# Fitting a nanobody to a Pseudanabaena nucleotidyltransferase domain

Our starting design is a nanobody that rests its CDR1 and CDR2 loops against a helix of the target, a nucleotidyltransferase domain-containing protein from *Pseudanabaena*. Every structure and outcome here is computed, and none is measured.

Target: MSKTALELTLHERKAYCPARNLDSLQDEARWTEAWKIVHKIASLLRDRYRTKQIIVFGSLTNKERFTRYSDIDLAISGLTFKQFYQAVDDIELLARDFKVDLVNLDRCRQSVAERINREGLAI

Starting nanobody: EVQLVESGGGLVQPGGSLRLSCVGSGRTEEIYRMGWYRQAPGQEPEFLARIGYTGITKYADSVKGRFTISRDLAKSTVYLQMDYLKPEDTAVYYCNAEIGSLNDEAWGQGTQVTVSS

Predicted starting complex, target first:
């Protein structure tokens, strides 16, 4: 989460809430569909790869930031290089028309892993 | 580092076919996904196709059924077979490779495809 719902709160909320429109409804529908896909991905990762951690991060953790153009951002751990690349492909097949950005927590920079663990939602 | 070089572009008549090649060199063992994009003048880049580590493929709706991505792992090469070409397929075509860790990518310099009578 970027800085901070508090800093932008009144301006963003006034602009957003009173003006619900077709774009806003599409964003909410996409949010719901994205979470359904995330749960399917998590099941696949646990069943096939015995994944140690699965963390959702980025805009999917904040409904107000998520749009119909947003990616699904996931981070995982406990896979070998080969397993990770296979998982990327399996997720691609499952994700329908969503782009899934998959981070390997075991092989990313420490600062990235720390931010994901701090700001992400473990599932 | 990975370098990519596209070839196979050129001038072709509507309804014709072309086969693009993209040869990778350098640390190619870390490539896990390769793909093709195109950009016409004054337009945003457009995803066309990609092929993953296990050989699964994905296509943009605009080219599905006409374009086929394939690869030769031994040569670190990806191909784009383009059939039933139309004038709107005219663009510079770029090869892309996704490499190892988060968001590392390599791009080729592009090859021009012109479809015109």
């Amino acid at each position: 989460m970027s800085k901070t719902a508090l800093e932008l709160t009144l301006h963003e909320r006034k602009a957003y809430c009173p003006a619900r429109n077709l774009d806003s409804l599409q964003d909410e529908a996409r949010w719901t569909e994205a979470w359904k896909i995330v749960h399917k991905i998590a099941s696949l990762l646990r069943d096939r790869y015995r994944t140690k951690q699965i963390i959702v991060f980025g805009s999917l953790t904040n409904k107000e930031r998520f749009t119909r153009y947003s990616d699904i951002d996931l981070a995982i751990s406990g896979l070998t290089f080969k397993q990770f690349y296979q998982a990327v492909d399996d997720i691609e097949l499952l994700a329908r028309d969503f782009k899934v950005d998959l981070v390997n927590l075991d092989r990313c920079r420490q600062s990235v892993a720390e931010r994901i663990n701090r700001e992400g939602l473990a599932i | 580092e990975v370098q990519l070089v596209e070839s196979g572009g050129g001038l072709v008549q509507p309804g014709g076919s072309l086969r693009l090649s993209c040869v990778g060199s350098g640390r190619t063992e870390e490539i896990y996904r390769m793909g093709w994009y195109r950009q016409a003048p004054g337009q945003e880049p457009e995803f066309l196709a990609r092929i993953g580590y296990t050989g699964i493929t994905k296509y943009a709706d605009s080219v599905k059924g006409r374009f086929t991505i394939s690869r030769d792992l031994a040569k670190s090469t990806v191909y784009l077979q383009m059939d039933y070409l139309k004038p709107e397929d005219t663009a510079v075509y770029y090869c892309n490779a996704e490499i190892g860790s988060l968001n590392d990518e390599a791009w080729g310099q592009g090859t021009q495809v012109t479809v015109s009578s």

Numbering is sequential along each chain. The binder's Arg33 and Arg50 form salt bridges with target Glu92, while its Tyr53 and Thr54 hydrogen-bond to target Asp89. Binder Tyr32, Ile56 and Lys58 pack along the same helix. We compare each variant with the parent, the best design so far.

## 1. Gly100→Asp

Good or bad for binding: Gly100→Asp? Neither, by prediction, so the parent stays. This CDR3 glycine grazes target Tyr85, and aspartate only brushes that ring and target Phe84. The pose shifts and binder Lys58 gains a salt bridge to target Glu92, but the new carboxylate finds no charged partner.

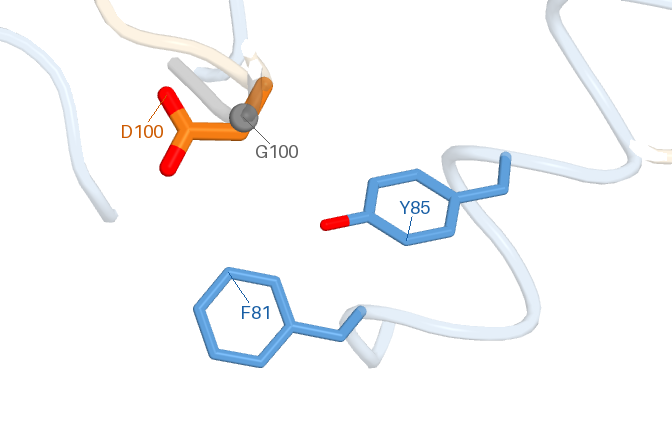
Gly100→Asp beside target Phe81 and Tyr85, with the old residue gray, the new one orange and the target's residues blue. Here and below, any dashes link polar atoms that lie close in one sampled model; the text goes by what most predictions agree on, which may be fewer bonds.

## 2. Ile56→Asn

Is the nanobody a worse binder after Ile56→Asn? Yes, it is predicted to bind far worse. In CDR2, isoleucine lies against target Asp89, Glu92 and Leu93. With asparagine no reliable pose emerges, perhaps because a polar amide cannot replace that hydrocarbon packing.

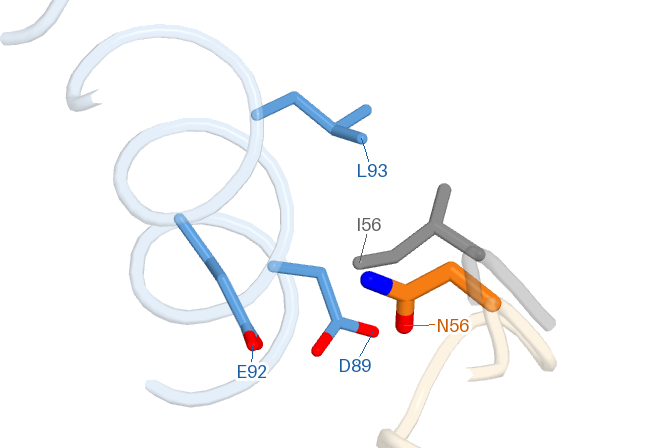
Ile56→Asn with target Asp89, Glu92 and Leu93.

## 3. Gly52→Tyr

Does Gly52→Tyr sacrifice binding strength? Yes, the predicted loss is large. This CDR2 glycine just reaches target Asp89, and the tyrosine variant cannot be placed with confidence. There is probably too little room for a ring.

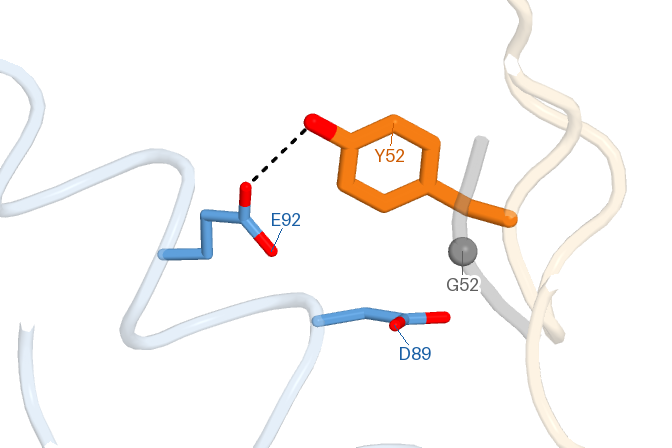
Gly52→Tyr near target Asp89 and Glu92.

## 4. Leu102→Phe

Would you say the Leu102→Phe variant binds less or more avidly than the parent? More avidly, as modelled, and it becomes the parent. Leucine in CDR3 has no lasting contact. Phenylalanine rests against target Arg109, and its backbone hydrogen-bonds to that residue and to the backbone of target Arg107, plausibly anchoring the loop. Binder Lys58 also gains a salt bridge to target Glu92.

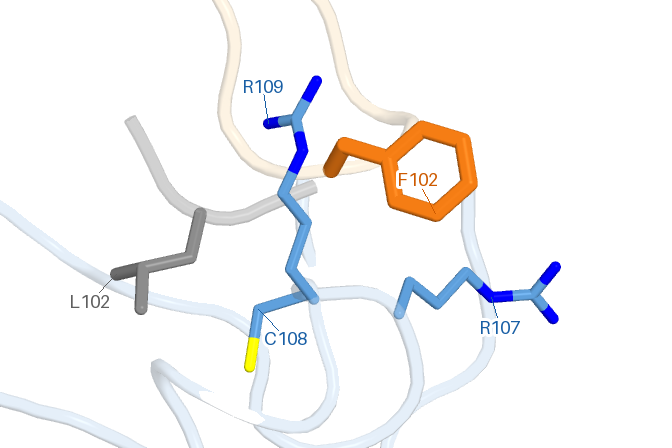
Leu102→Phe beside target Arg107, Cys108 and Arg109.

## 5. Phe102→Tyr

True or false: Phe102→Tyr strengthens binding? False; predicted binding is essentially unchanged, and phenylalanine stays. Tyrosine only skims target Cys108 and Arg109, and the backbone hydrogen bonds and binder Lys58's salt bridge disappear. The contacts do not explain why this costs so little.

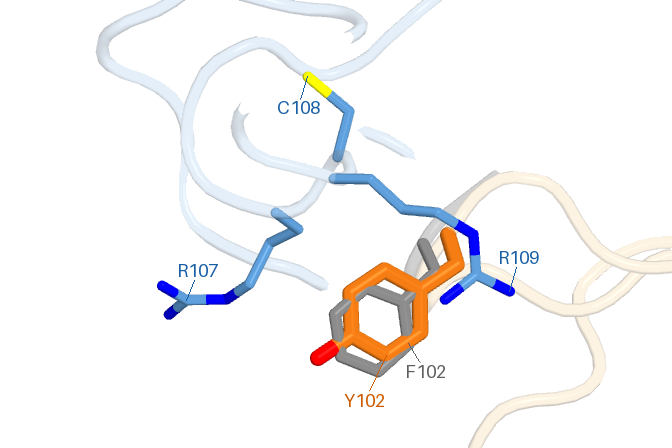
Phe102→Tyr with target Arg107, Cys108 and Arg109.

## 6. Arg33→Leu

What does Arg33→Leu do to complex formation? It is predicted to disfavour it strongly. The CDR1 arginine packs against target Val88 and pairs with target Glu92. Leucine gives no dependable pose, presumably because it lacks both the reach and the charge.

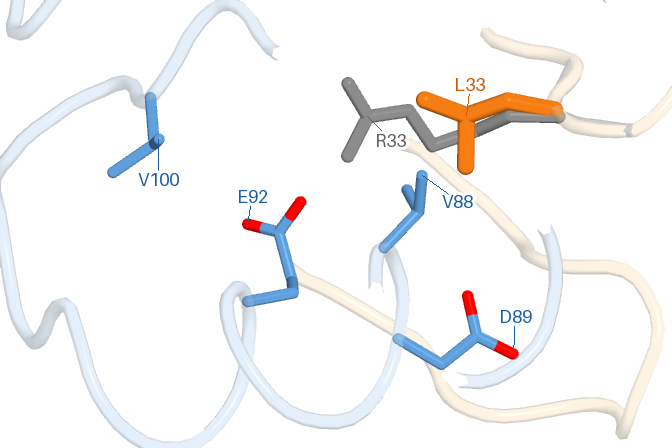
Arg33→Leu among target Val88, Asp89, Glu92 and Val100.

## 7. Phe102→Glu

Good or bad for binding: Phe102→Glu? Good, by prediction, and we carry it forward. In a shifted pose, glutamate trades phenylalanine's contacts for packing against target Cys108, Arg109 and Val112 and a hydrogen bond to that arginine's backbone. An acid may suit this basic loop, though much else changes. Binder Arg33 and Arg50 gain contacts on the target strand around Lys99, while binder Asp104 loses its salt bridge to target Arg109.

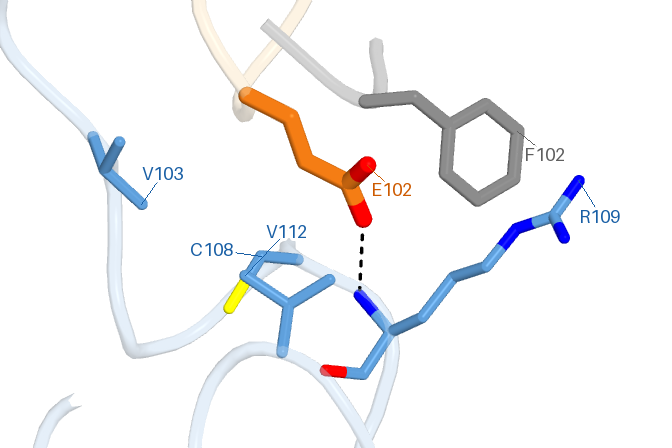
Phe102→Glu with target Val103, Cys108, Arg109 and Val112.

## 8. Tyr32→Ile, Gly100→Tyr and Glu102→Gln

Is the binder worse after Tyr32→Ile, Gly100→Tyr and Glu102→Gln together? Yes, its computed binding is far worse. In CDR1, isoleucine keeps the packing against target Tyr85 and Val88, and the new CDR3 tyrosine lies against target Phe81, Phe84, Tyr85 and Arg107. But glutamine merely grazes target Arg109, and binder Ser101 loses its backbone hydrogen bond to target Asn104. We cannot assign the loss to any one mutation.

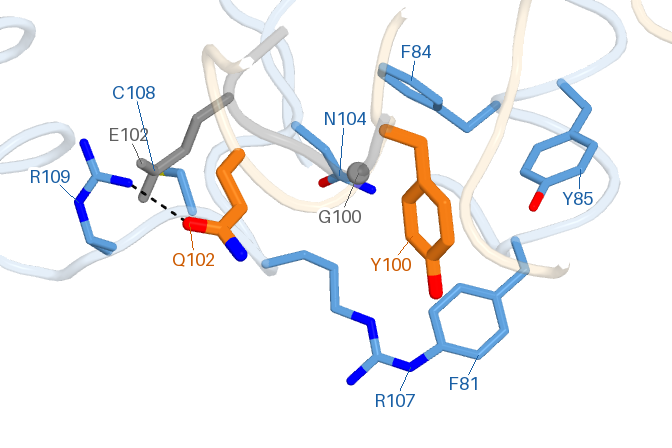
Glu102→Gln and Gly100→Tyr with target residues including Phe81, Phe84, Tyr85 and Arg109.

## 9. Tyr32→Met, Lys58→His and Glu102→Val

Do Tyr32→Met, Lys58→His and Glu102→Val sacrifice binding strength? Yes, predicted strength falls sharply, and no trustworthy pose remains. The set replaces a ring on the target helix, a CDR2 lysine that hydrogen-bonds to the backbone of target Glu92 and Arg96, and the acid beside target Arg109. Any or all could matter.

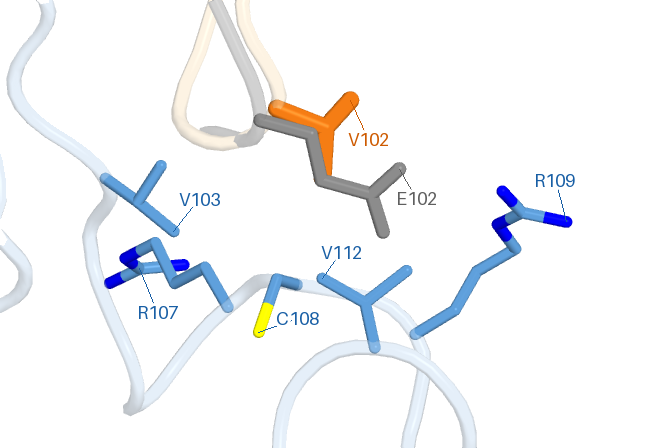
Glu102→Val near target Val103, Arg107, Cys108, Arg109 and Val112.

## 10. Ser101→Ile

Does the Ser101→Ile variant bind less or more avidly than the parent? Much less avidly, as modelled. Both CDR3 residues touch target Arg107, but isoleucine loses the backbone pairing with target Asn104, and binder Arg33 and Arg50 lose their strand contacts. A bulky, branched side chain may distort the loop.

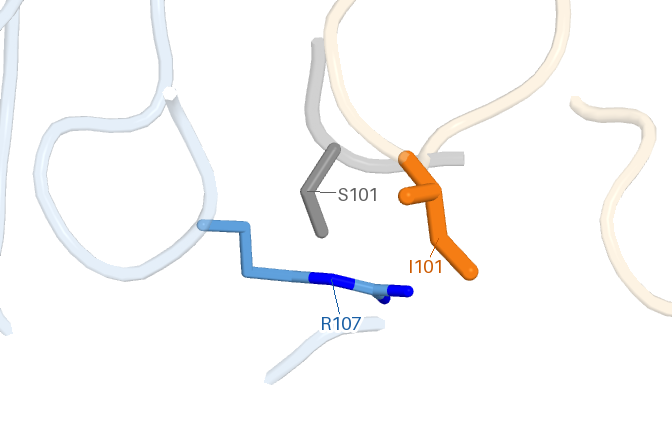
Ser101→Ile beside target Arg107.

## 11. Tyr53→Lys

True or false: Tyr53→Lys strengthens binding? True, predicted binding improves, giving us a new parent. Lysine in CDR2 still lies against target Tyr85, though the backbone hydrogen bond to target Asp89 goes. Binder Glu30 gains a salt bridge to target Arg107, and binder Tyr32 trades target Tyr85 for Phe81 and Phe84. The benefit may therefore be indirect, and it comes despite a lost salt bridge between binder Glu98 and target Lys99.

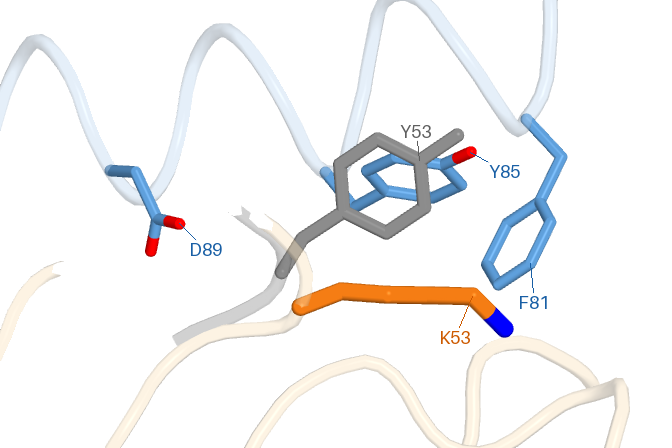
Tyr53→Lys with target Phe81, Tyr85 and Asp89.

## 12. Arg33→Gln

How do you expect Arg33→Gln to affect complex formation? It is predicted to be strongly disfavoured, with no convincing pose. Glutamine can donate hydrogen bonds but cannot replace arginine's salt bridge to target Glu92, so polarity alone appears insufficient.

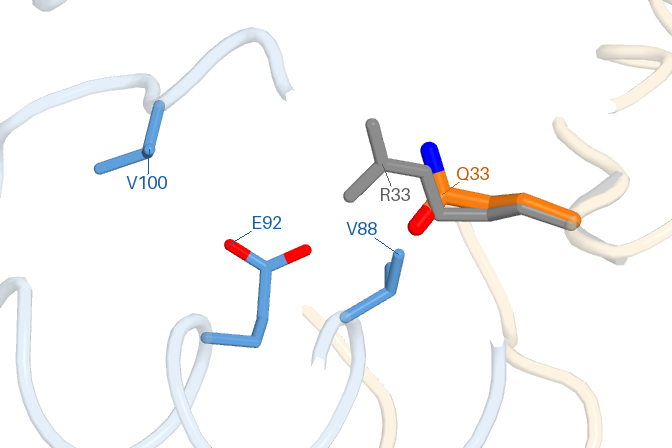
Arg33→Gln near target Val88, Glu92 and Val100.

## 13. Arg50→Lys

Good or bad for binding: Arg50→Lys? Very bad, by prediction. Lysine keeps this CDR2 position's salt bridge to target Glu92 but loses the packing against target Lys99. Since the charge is preserved, arginine's length and broad, flat guanidinium group probably matter.

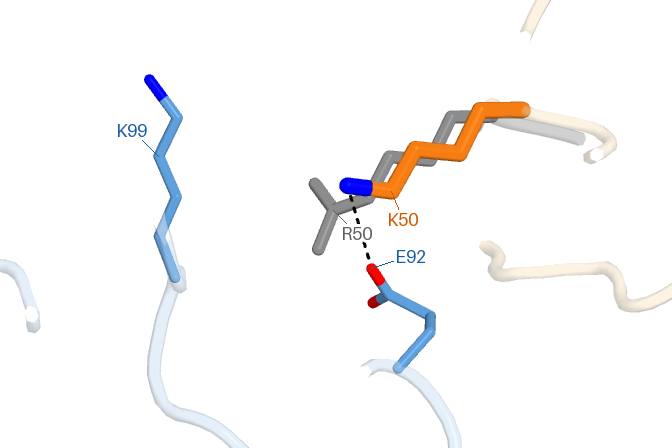
Arg50→Lys with target Glu92 and Lys99.

## 14. Asn103→Met

Is the binder worse than its parent after Asn103→Met? Yes, it is predicted to bind far worse. The CDR3 asparagine makes only glancing contacts, whereas methionine packs against target Phe57, Val103 and Val112. However, binder Glu102 loses its backbone hydrogen bond to target Arg107, so accommodating methionine may pull the loop out of place.

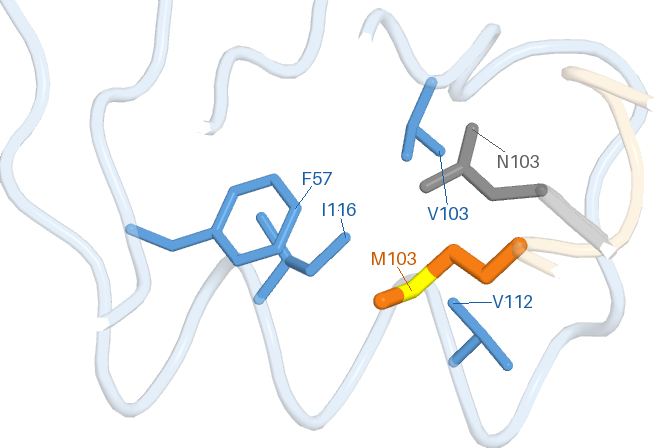
Asn103→Met among target Phe57, Val103, Val112 and Ile116.

## 15. Arg33→Glu

Does Arg33→Glu sacrifice binding strength? Yes, computed strength drops steeply, and the binder finds no reliable placement. The salt bridge to target Glu92 would become a meeting of like charges. Leucine, glutamine and glutamate together suggest that this position needs a long, positive side chain.

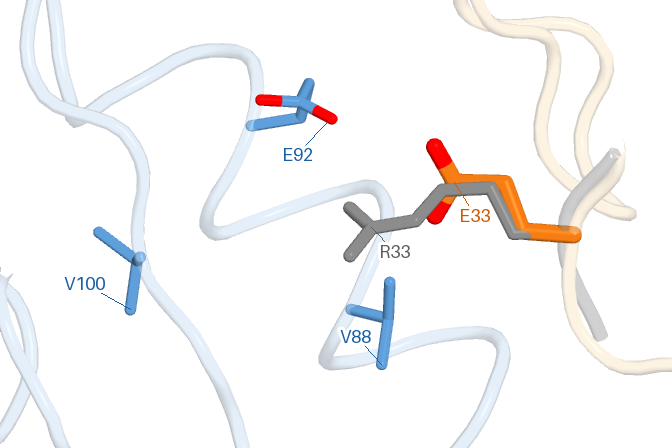
Arg33→Glu beside target Val88, Glu92 and Val100.

## 16. Thr54→Asp

Can you tell me whether the Thr54→Asp variant binds less or more avidly? Far less avidly, as modelled. In CDR2, threonine nestles against target Tyr85, Gln86 and Asp89, hydrogen-bonding to the last through both backbone and side chain. Aspartate leaves the pose uncertain, probably because it sets one carboxylate against another.

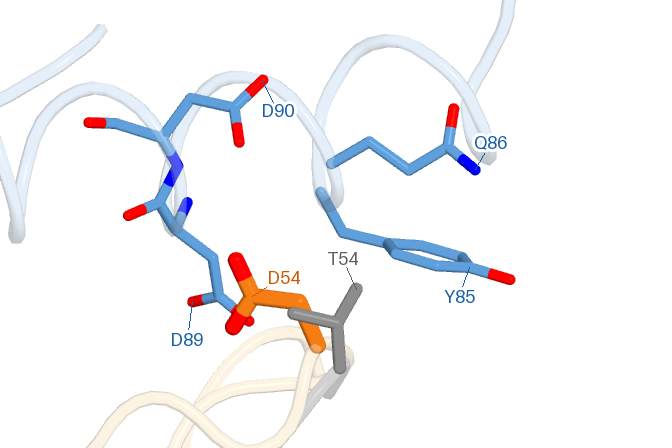
Thr54→Asp with target Tyr85, Gln86, Asp89 and Asp90.

## 17. Gly100→Glu, Ser101→Gly and Asn103→Asp

True or false: Gly100→Glu, Ser101→Gly and Asn103→Asp together strengthen binding? True, predicted binding improves, and all three are kept. The old CDR3 residues only brush the target. Now binder Glu100 forms a salt bridge with target Arg107, hydrogen-bonds to target Asn104 and packs against target Phe81 and Phe84. Binder Asp103 pairs with target Arg115, while the glycine makes little contact and may let the loop bend.

Elsewhere, binder Arg33 gains a salt bridge to target Asp101, and binder Glu30 and Glu102 lose their bonds to target Arg107. Better charge matching is a plausible explanation, but no mutation can take the credit alone.

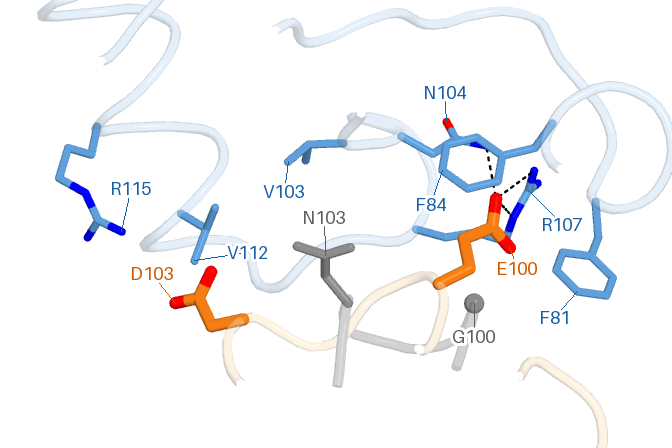
Gly100→Glu and Asn103→Asp with target residues including Phe81, Phe84, Asn104, Arg107 and Arg115.

## What this target wants

The best design carries Tyr53→Lys, Gly100→Glu, Ser101→Gly, Leu102→Glu (by way of phenylalanine) and Asn103→Asp. It has a confidently modelled interface and is predicted to bind far better than the starting nanobody.

Final nanobody: EVQLVESGGGLVQPGGSLRLSCVGSGRTEEIYRMGWYRQAPGQEPEFLARIGKTGITKYADSVKGRFTISRDLAKSTVYLQMDYLKPEDTAVYYCNAEIEGEDDEAWGQGTQVTVSS

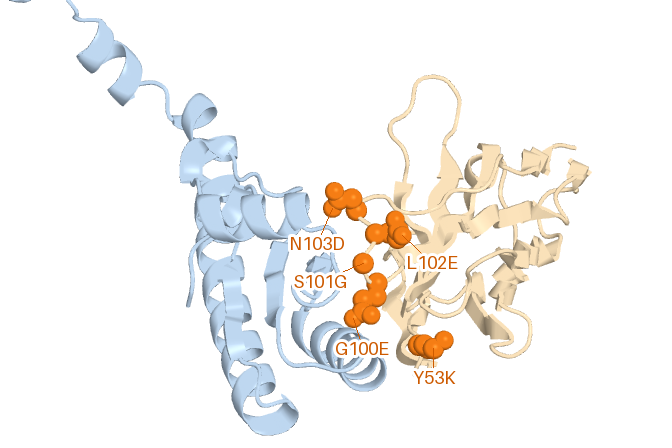
The whole final complex, with the target pale blue, the binder pale orange and the side chains that differ from the start as orange spheres.

Along the target's helix, the predictions favor binder arginines at 33 and 50 facing target Glu92, and a threonine at 54 donating hydrogen bonds to target Asp89. Around them, the binder does best with tiny glycine at 52, lysine at 53 and hydrophobic isoleucine at 56. Binder Tyr32 and Lys58 also contact this face, though neither is tested alone.

Opposite target Arg107, Arg109 and Arg115, the predictions favor an acidic CDR3. Binder Glu102 helps as a single mutation, whereas its neighbours Glu100, Gly101 and Asp103 are supported only as a set. Placement seems to matter, since aspartate at 100 brings no gain in the starting design.

The predictions argue against replacing either binder arginine, even with lysine at 50, and against a ring at 52, an acid at 54, a polar amide at 56 or larger hydrophobic side chains at 101 and 103. Extra CDR3 packing is no guarantee of better predicted binding, particularly when the loop gives up backbone hydrogen bonds to the target.